Q: The target is a Bro-N domain-containing protein from Bacillales: MKTIIRISDVLFKKYGYYVPISEIGYESHEFYAEEIDEALVPKYVIEHLAEPITTESASYTDANGDYYLVMHIETGEVEPYEVWMINDEIIPNFTEMGE

The starting nanobody is: QVQLVESGGGLVQPGGSLRLSCAASGFNFPIYAMGWFRQDPGKEREFVAALSAFGGTTAYADSVKGRFTISRDNAKNTLYLQMNNPKPEDTAVYYCARRDALKLSTSPSGYDYWGQGTQVTVSS

Predicted complex (target, then binder):
């Protein structure tokens, strides 16, 4: 699962966290376009995709209680559309900050 | 098992405030849209407020705009409804509901799991 590898790699690079797979929350889900919030995923990303649209997410809560989540929306491109949430905020460019 | 448990209801005076809580368990709370609805006996459930997955988008019934605030704490799996300046018309049983979608809905039929409800009574 790409999101499990993705969250593990990003948290290791940013914080030195070694996160066992057993501590990562993972979910795969399918949505129809009308079920996807435009504020989270721009309409141009999904408007031409065959439905249902496949998503997967991975999450981890660290020892300080900070919550990390990455979601991928499958688009048929080599790279999926990626969304990060840290605690209660969508963080654009999370993977680029503090590198 | 998906569970939604409301709390914080009770008696409140007009112009006061009350905060409702909804403790969620048995599912990955942050990726689901959530809503508050209310109901008088013998009537259909009425939309109050909703919040998208992650909390990025909100919607309110016109009757509560500017007075009520929906919010979520995704680390604590908890949904809130802050009720400021309540009116006697706000007296009802308040229900927390989950939608199996990222996007919110203002219709009760868009929600698949419901709590047992908490009574709010606004004295006149």

A: All structures and outcomes here are computed predictions, not measurements.

Q: The first candidate carries N28G, A53I and L102K. Binder N28 and A53 only graze the target, while L102 rests against target F31, I36 and M71. Which is predicted to bind more tightly, this or the starting template?

A: The template, by far. The candidate has no reliable placement. Burying a charge among hydrophobic residues may be responsible, though the replacements cannot be separated.

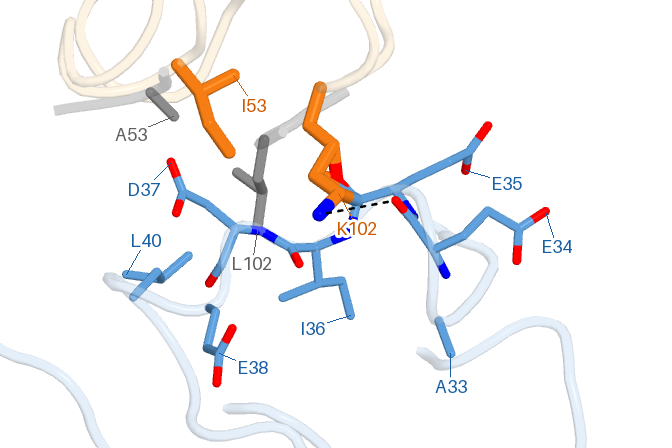
L102K and A53I near target E35, I36 and L40, with old side chains gray, new ones orange and target residues blue. Each close-up shows one of several predicted models, with close polar atoms joined by dashes; the text follows the consensus of the predictions, so the two can differ.

Q: Binder F54 sits among target L40, L69, M71, M85 and I90, and binder T57 hydrogen-bonds to target D37. Is F54W with T57V expected to bind worse?

A: Yes, far worse, and its position is uncertain. Tryptophan may be too large for the pocket, and valine lacks threonine's bonding hydroxyl.

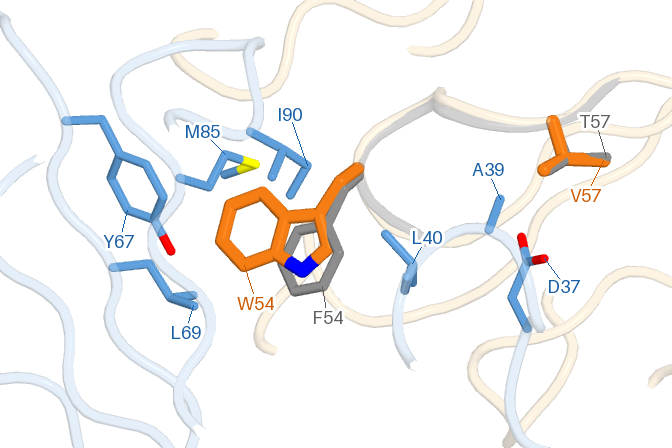
F54W and T57V, overlaid on the template's pose, near target D37, L40 and M85.

Q: Binder P30 touches target Y67 and M85, I31 touches target L69, and L102 has its hydrophobic patch. Do P30I, I31L and L102N weaken or strengthen the modelled grip?

A: They weaken it greatly, leaving no dependable pose. Polar asparagine probably suits that patch poorly, but the CDR1 changes may contribute.

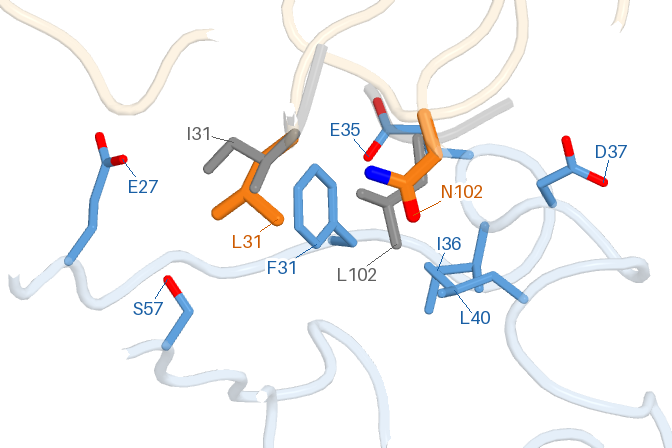
L102N and I31L near target E27, F31 and I36.

Q: Binder G56, in CDR2, has no steady contact. Does G56A improve or worsen predicted binding?

A: It improves it, and this becomes the template. Alanine meets target A39 and L40, and binder N74 gains contact with target Y67. The added methyl probably fills a small gap.

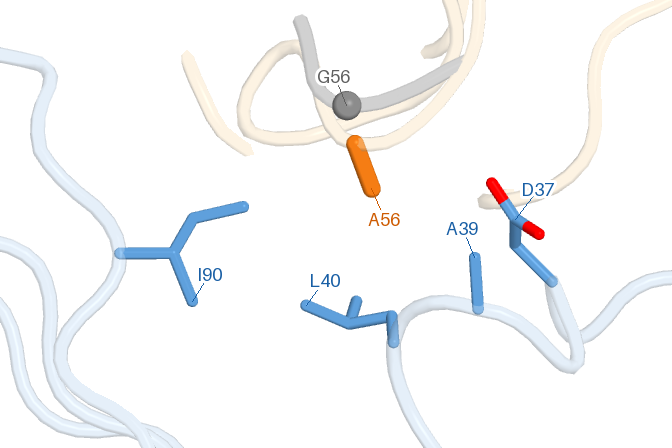
G56A near target A39 and L40.

Q: Next come S52L and F54Y. Binder S52 hydrogen-bonds to target D37, and F54 fills its pocket, which now includes target V83. Which should bind more tightly, candidate or template?

A: The template, by a wide margin. The candidate cannot be placed with confidence. Leucine cannot keep serine's hydrogen bond, a plausible cause, though tyrosine's part is unresolved.

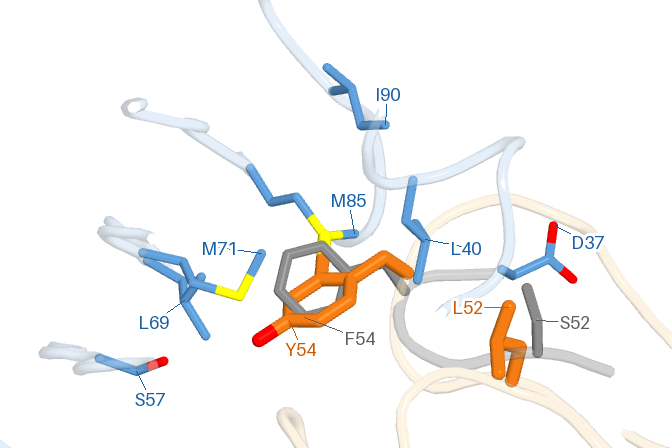
F54Y and S52L near target D37, L40 and M71.

Q: Binder N28 hydrogen-bonds to target E27, binder D100 to target H29, and F54 occupies its pocket. Is predicted binding worse with N28D, F54E and D100S?

A: Yes, much worse, with no trustworthy arrangement. Possible causes are repulsion from target E27, a charge in the hydrophobic pocket and a lost bond to target H29.

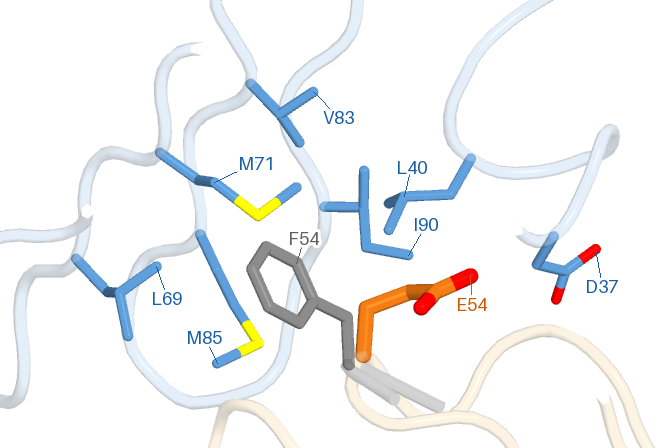
F54E, overlaid on the template's pose, among target L40, L69, M71 and M85.

Q: N28R and L102Q alter the contacts with target E27 and with target F31, I36 and M71. Is the computed grip weaker or stronger?

A: Weaker. Arginine touches target G25 and hydrogen-bonds with target E27 and S59. Glutamine bonds to target D37's backbone but loses target M71, while binder F54 loses target V83 and I90. The new polar contacts apparently fail to repay the lost packing.

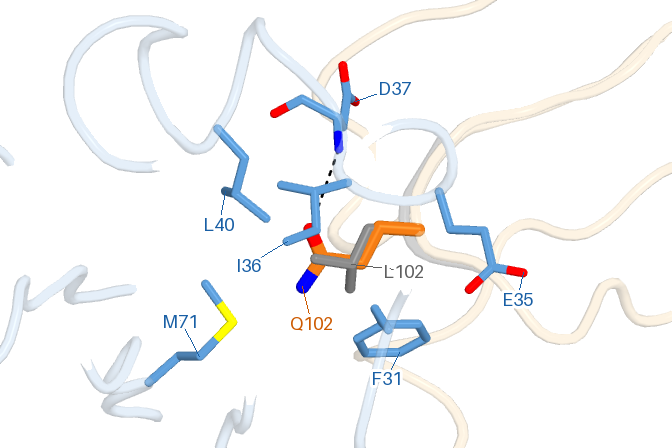
L102Q near target F31, I36, D37 and M71.

Q: S52I alone replaces a serine bonded to target D37. Does it improve or worsen predicted binding?

A: It worsens it sharply, and no clear pose emerges. This site seems to need a small polar side chain, which would also explain the S52L candidate.

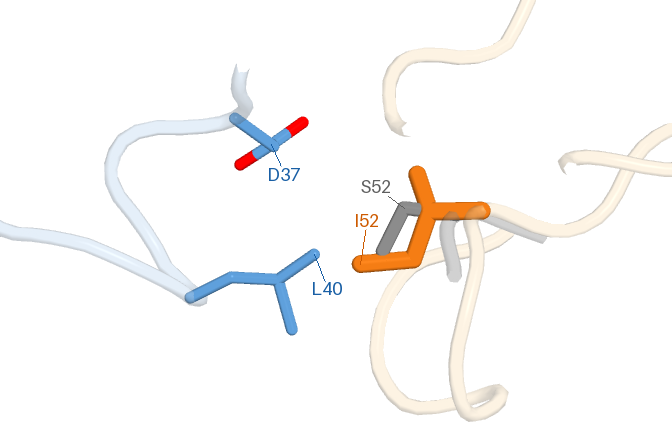
S52I near target D37 and L40.

Q: T57K replaces target D37's other hydrogen-bond partner. Which is expected to hold more tightly, candidate or template?

A: The template, by far. Lysine touches target D37 without the hydrogen bond, and binder F54 loses target V83. An opposite charge is apparently no substitute for a well-placed hydroxyl.

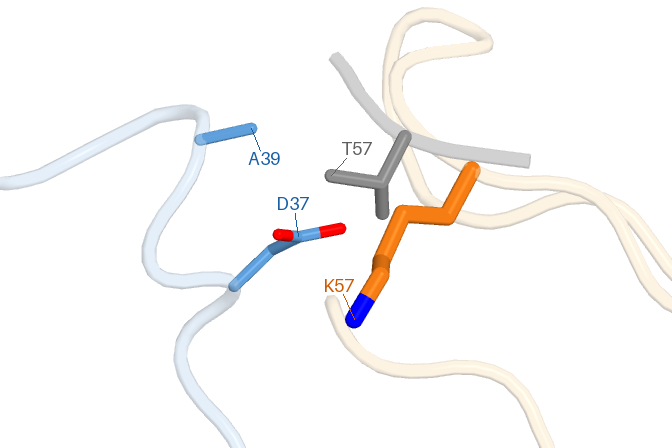
T57K near target D37 and A39.

Q: Binder N28 bonds to target E27, and L102 lies against target F31, I36 and M71. Is modelled binding worse with N28H and L102W?

A: Yes, far worse, with no settled placement. Tryptophan is hydrophobic but may be too bulky here; histidine's share is unknown.

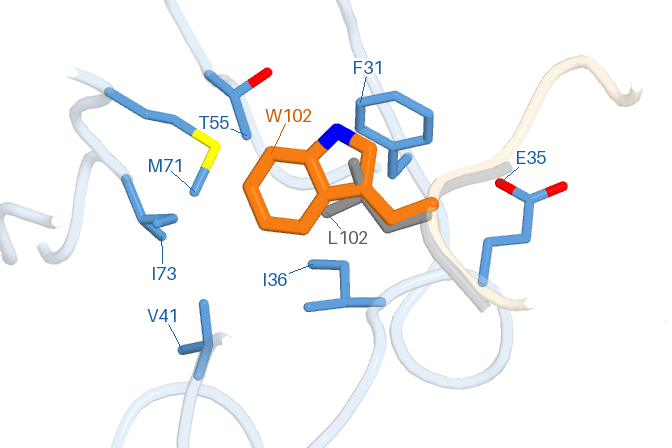
L102W near target F31, I36, V41 and M71.

Q: Binder I31 now lies against target E27. Does I31M weaken or strengthen the predicted grip?

A: It strengthens it and joins the template. Methionine reaches target S57, L69 and M71, although binder A56 loses target L40. A longer, flexible chain probably gains better access to this largely hydrophobic surface.

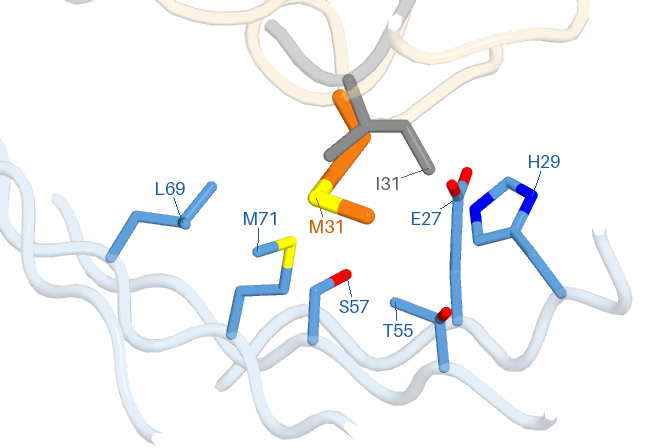
I31M near target S57, L69 and M71.

Q: Binder P30 contacts target Y67, L69 and M85. Besides its packing, L102 makes a backbone bond with target E35. Do P30G and L102M improve or worsen computed binding?

A: They improve it, and both carry forward. Methionine keeps leucine's contacts, while glycine only brushes proline's partners. Binder N28 gains a bond to target G25's backbone, binder F54 reaches target W84, and binder D73 no longer sits near the like-charged target D88. Added flexibility may let the interface settle, but neither replacement can be credited alone.

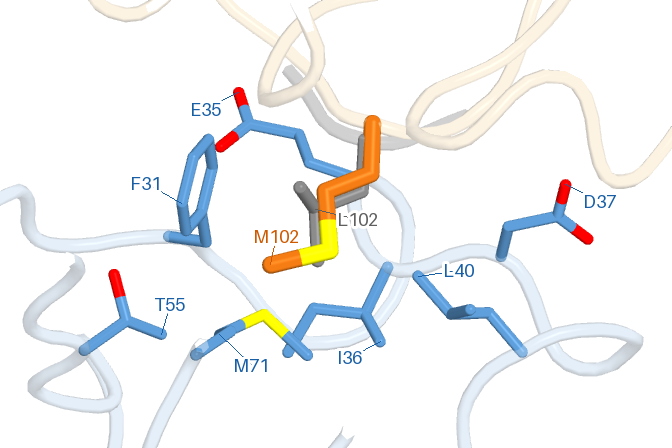
L102M near target F31, E35, I36 and M71.

Q: Binder A101, in CDR3, leans on target E35. Which is predicted to bind more tightly, A101P or the template?

A: The template, by a long way. The candidate's pose is unreliable. Proline may distort the neighboring backbone, where binder M102 and K103 hydrogen-bond to target E35.

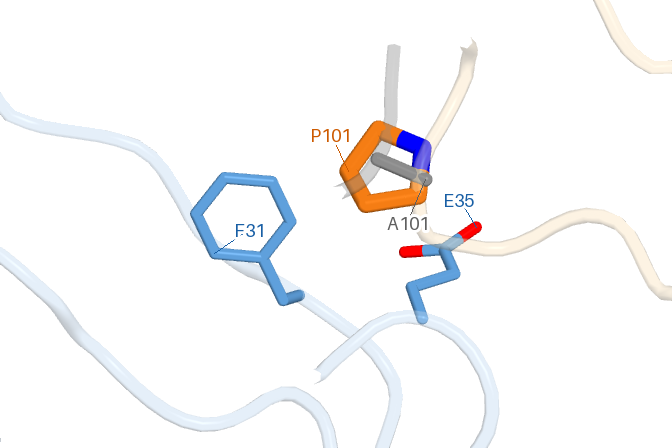
A101P, overlaid on the template's pose, near target F31 and E35.

Q: Binder Y32 hydrogen-bonds to target E27 and H29, and F54 fills its pocket. Should Y32I with F54L bind worse?

A: Yes, it is predicted to. Isoleucine loses those bonds and scarcely reaches target H29 and F31. Leucine loses target M71 and W84, and binder N28 also gives up hydrogen bonds. Despite some new contacts elsewhere, the smaller side chains seem unable to replace the rings.

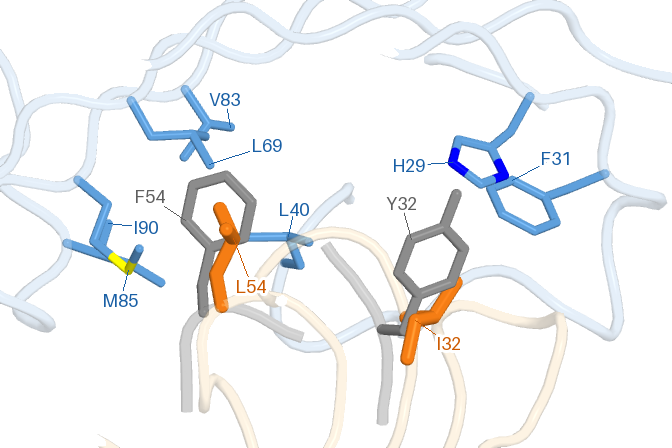
F54L and Y32I near target H29, F31, L69 and M85.

Q: Binder A33 and G110 lack steady contacts, while F54's pocket includes target M71 and V83. Do A33P, F54Y and G110E weaken or strengthen the modelled grip?

A: They strengthen it, and all enter the template. Tyrosine keeps the packing and hydrogen-bonds to the backbones of target M71 and V83. Binder G30 gains a bond to target Y67, though binder M31 loses target L69 and binder D73 again nears target D88. Tyrosine's hydroxyl is a plausible cause, but binder P33 and E110, still without steady contacts, could act indirectly.

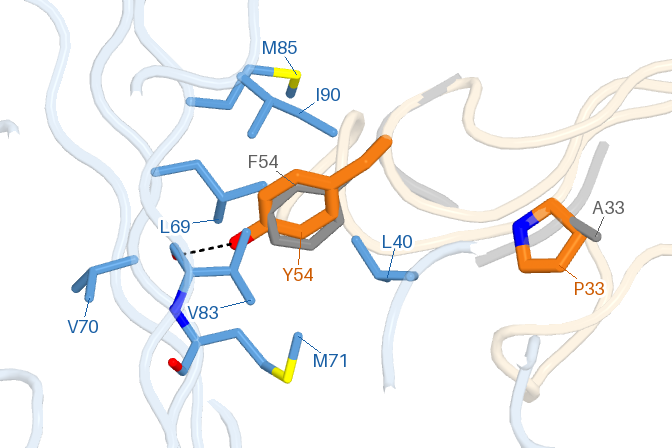
F54Y and A33P, with target L69, M71, V83 and M85.

Q: Binder M31 touches target S57 and M71. Does M31V improve or worsen predicted binding?

A: It worsens it. Valine touches target L69 and M71 but not S57. CDR3 gains contacts, yet binder G30 loses its bond to target Y67 and binder A56 loses target A39. As with isoleucine, a shorter, branched chain seems to fit less well.

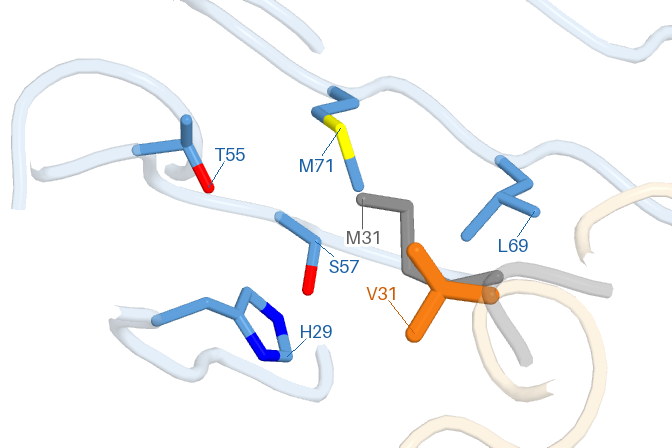
M31V near target S57, L69 and M71.

Q: Which design is best overall?

A: The template carrying P30G, I31M, A33P, F54Y, G56A, L102M and G110E, predicted to bind far better than the start, with a confidently modelled interface: QVQLVESGGGLVQPGGSLRLSCAASGFNFGMYPMGWFRQDPGKEREFVAALSAYGATTAYADSVKGRFTISRDNAKNTLYLQMNNPKPEDTAVYYCARRDAMKLSTSPSEYDYWGQGTQVTVSS

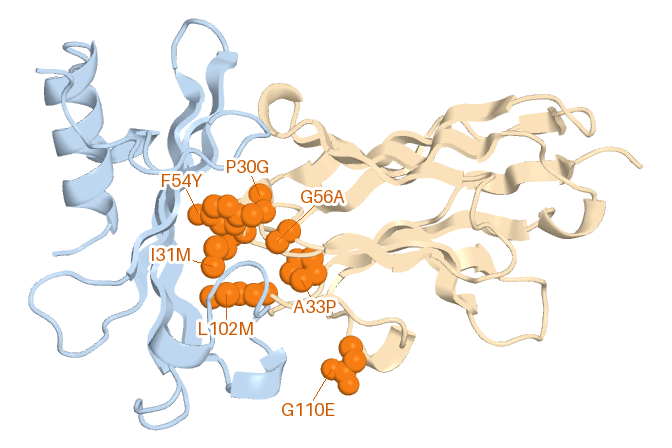
The final complex, with the target pale blue, the binder pale orange and changed side chains as orange spheres.

Q: What does this target want from a binder?

A: The predictions favor closely fitted hydrophobic side chains: an aromatic ring at binder position 54, with tyrosine adding backbone bonds, methionine or leucine at 102, methionine at 31 and alanine at 56. They also favor keeping the hydroxyls of binder S52 and T57 at target D37, binder Y32 at target E27 and H29, and CDR3's backbone paired with target E35.

They disfavor isoleucine at 52, lysine at 57, proline at 101 and valine at 31. Polar residues at 102, a charge at 54 and tryptophan at either also look unfavorable, though that evidence comes only from combined replacements.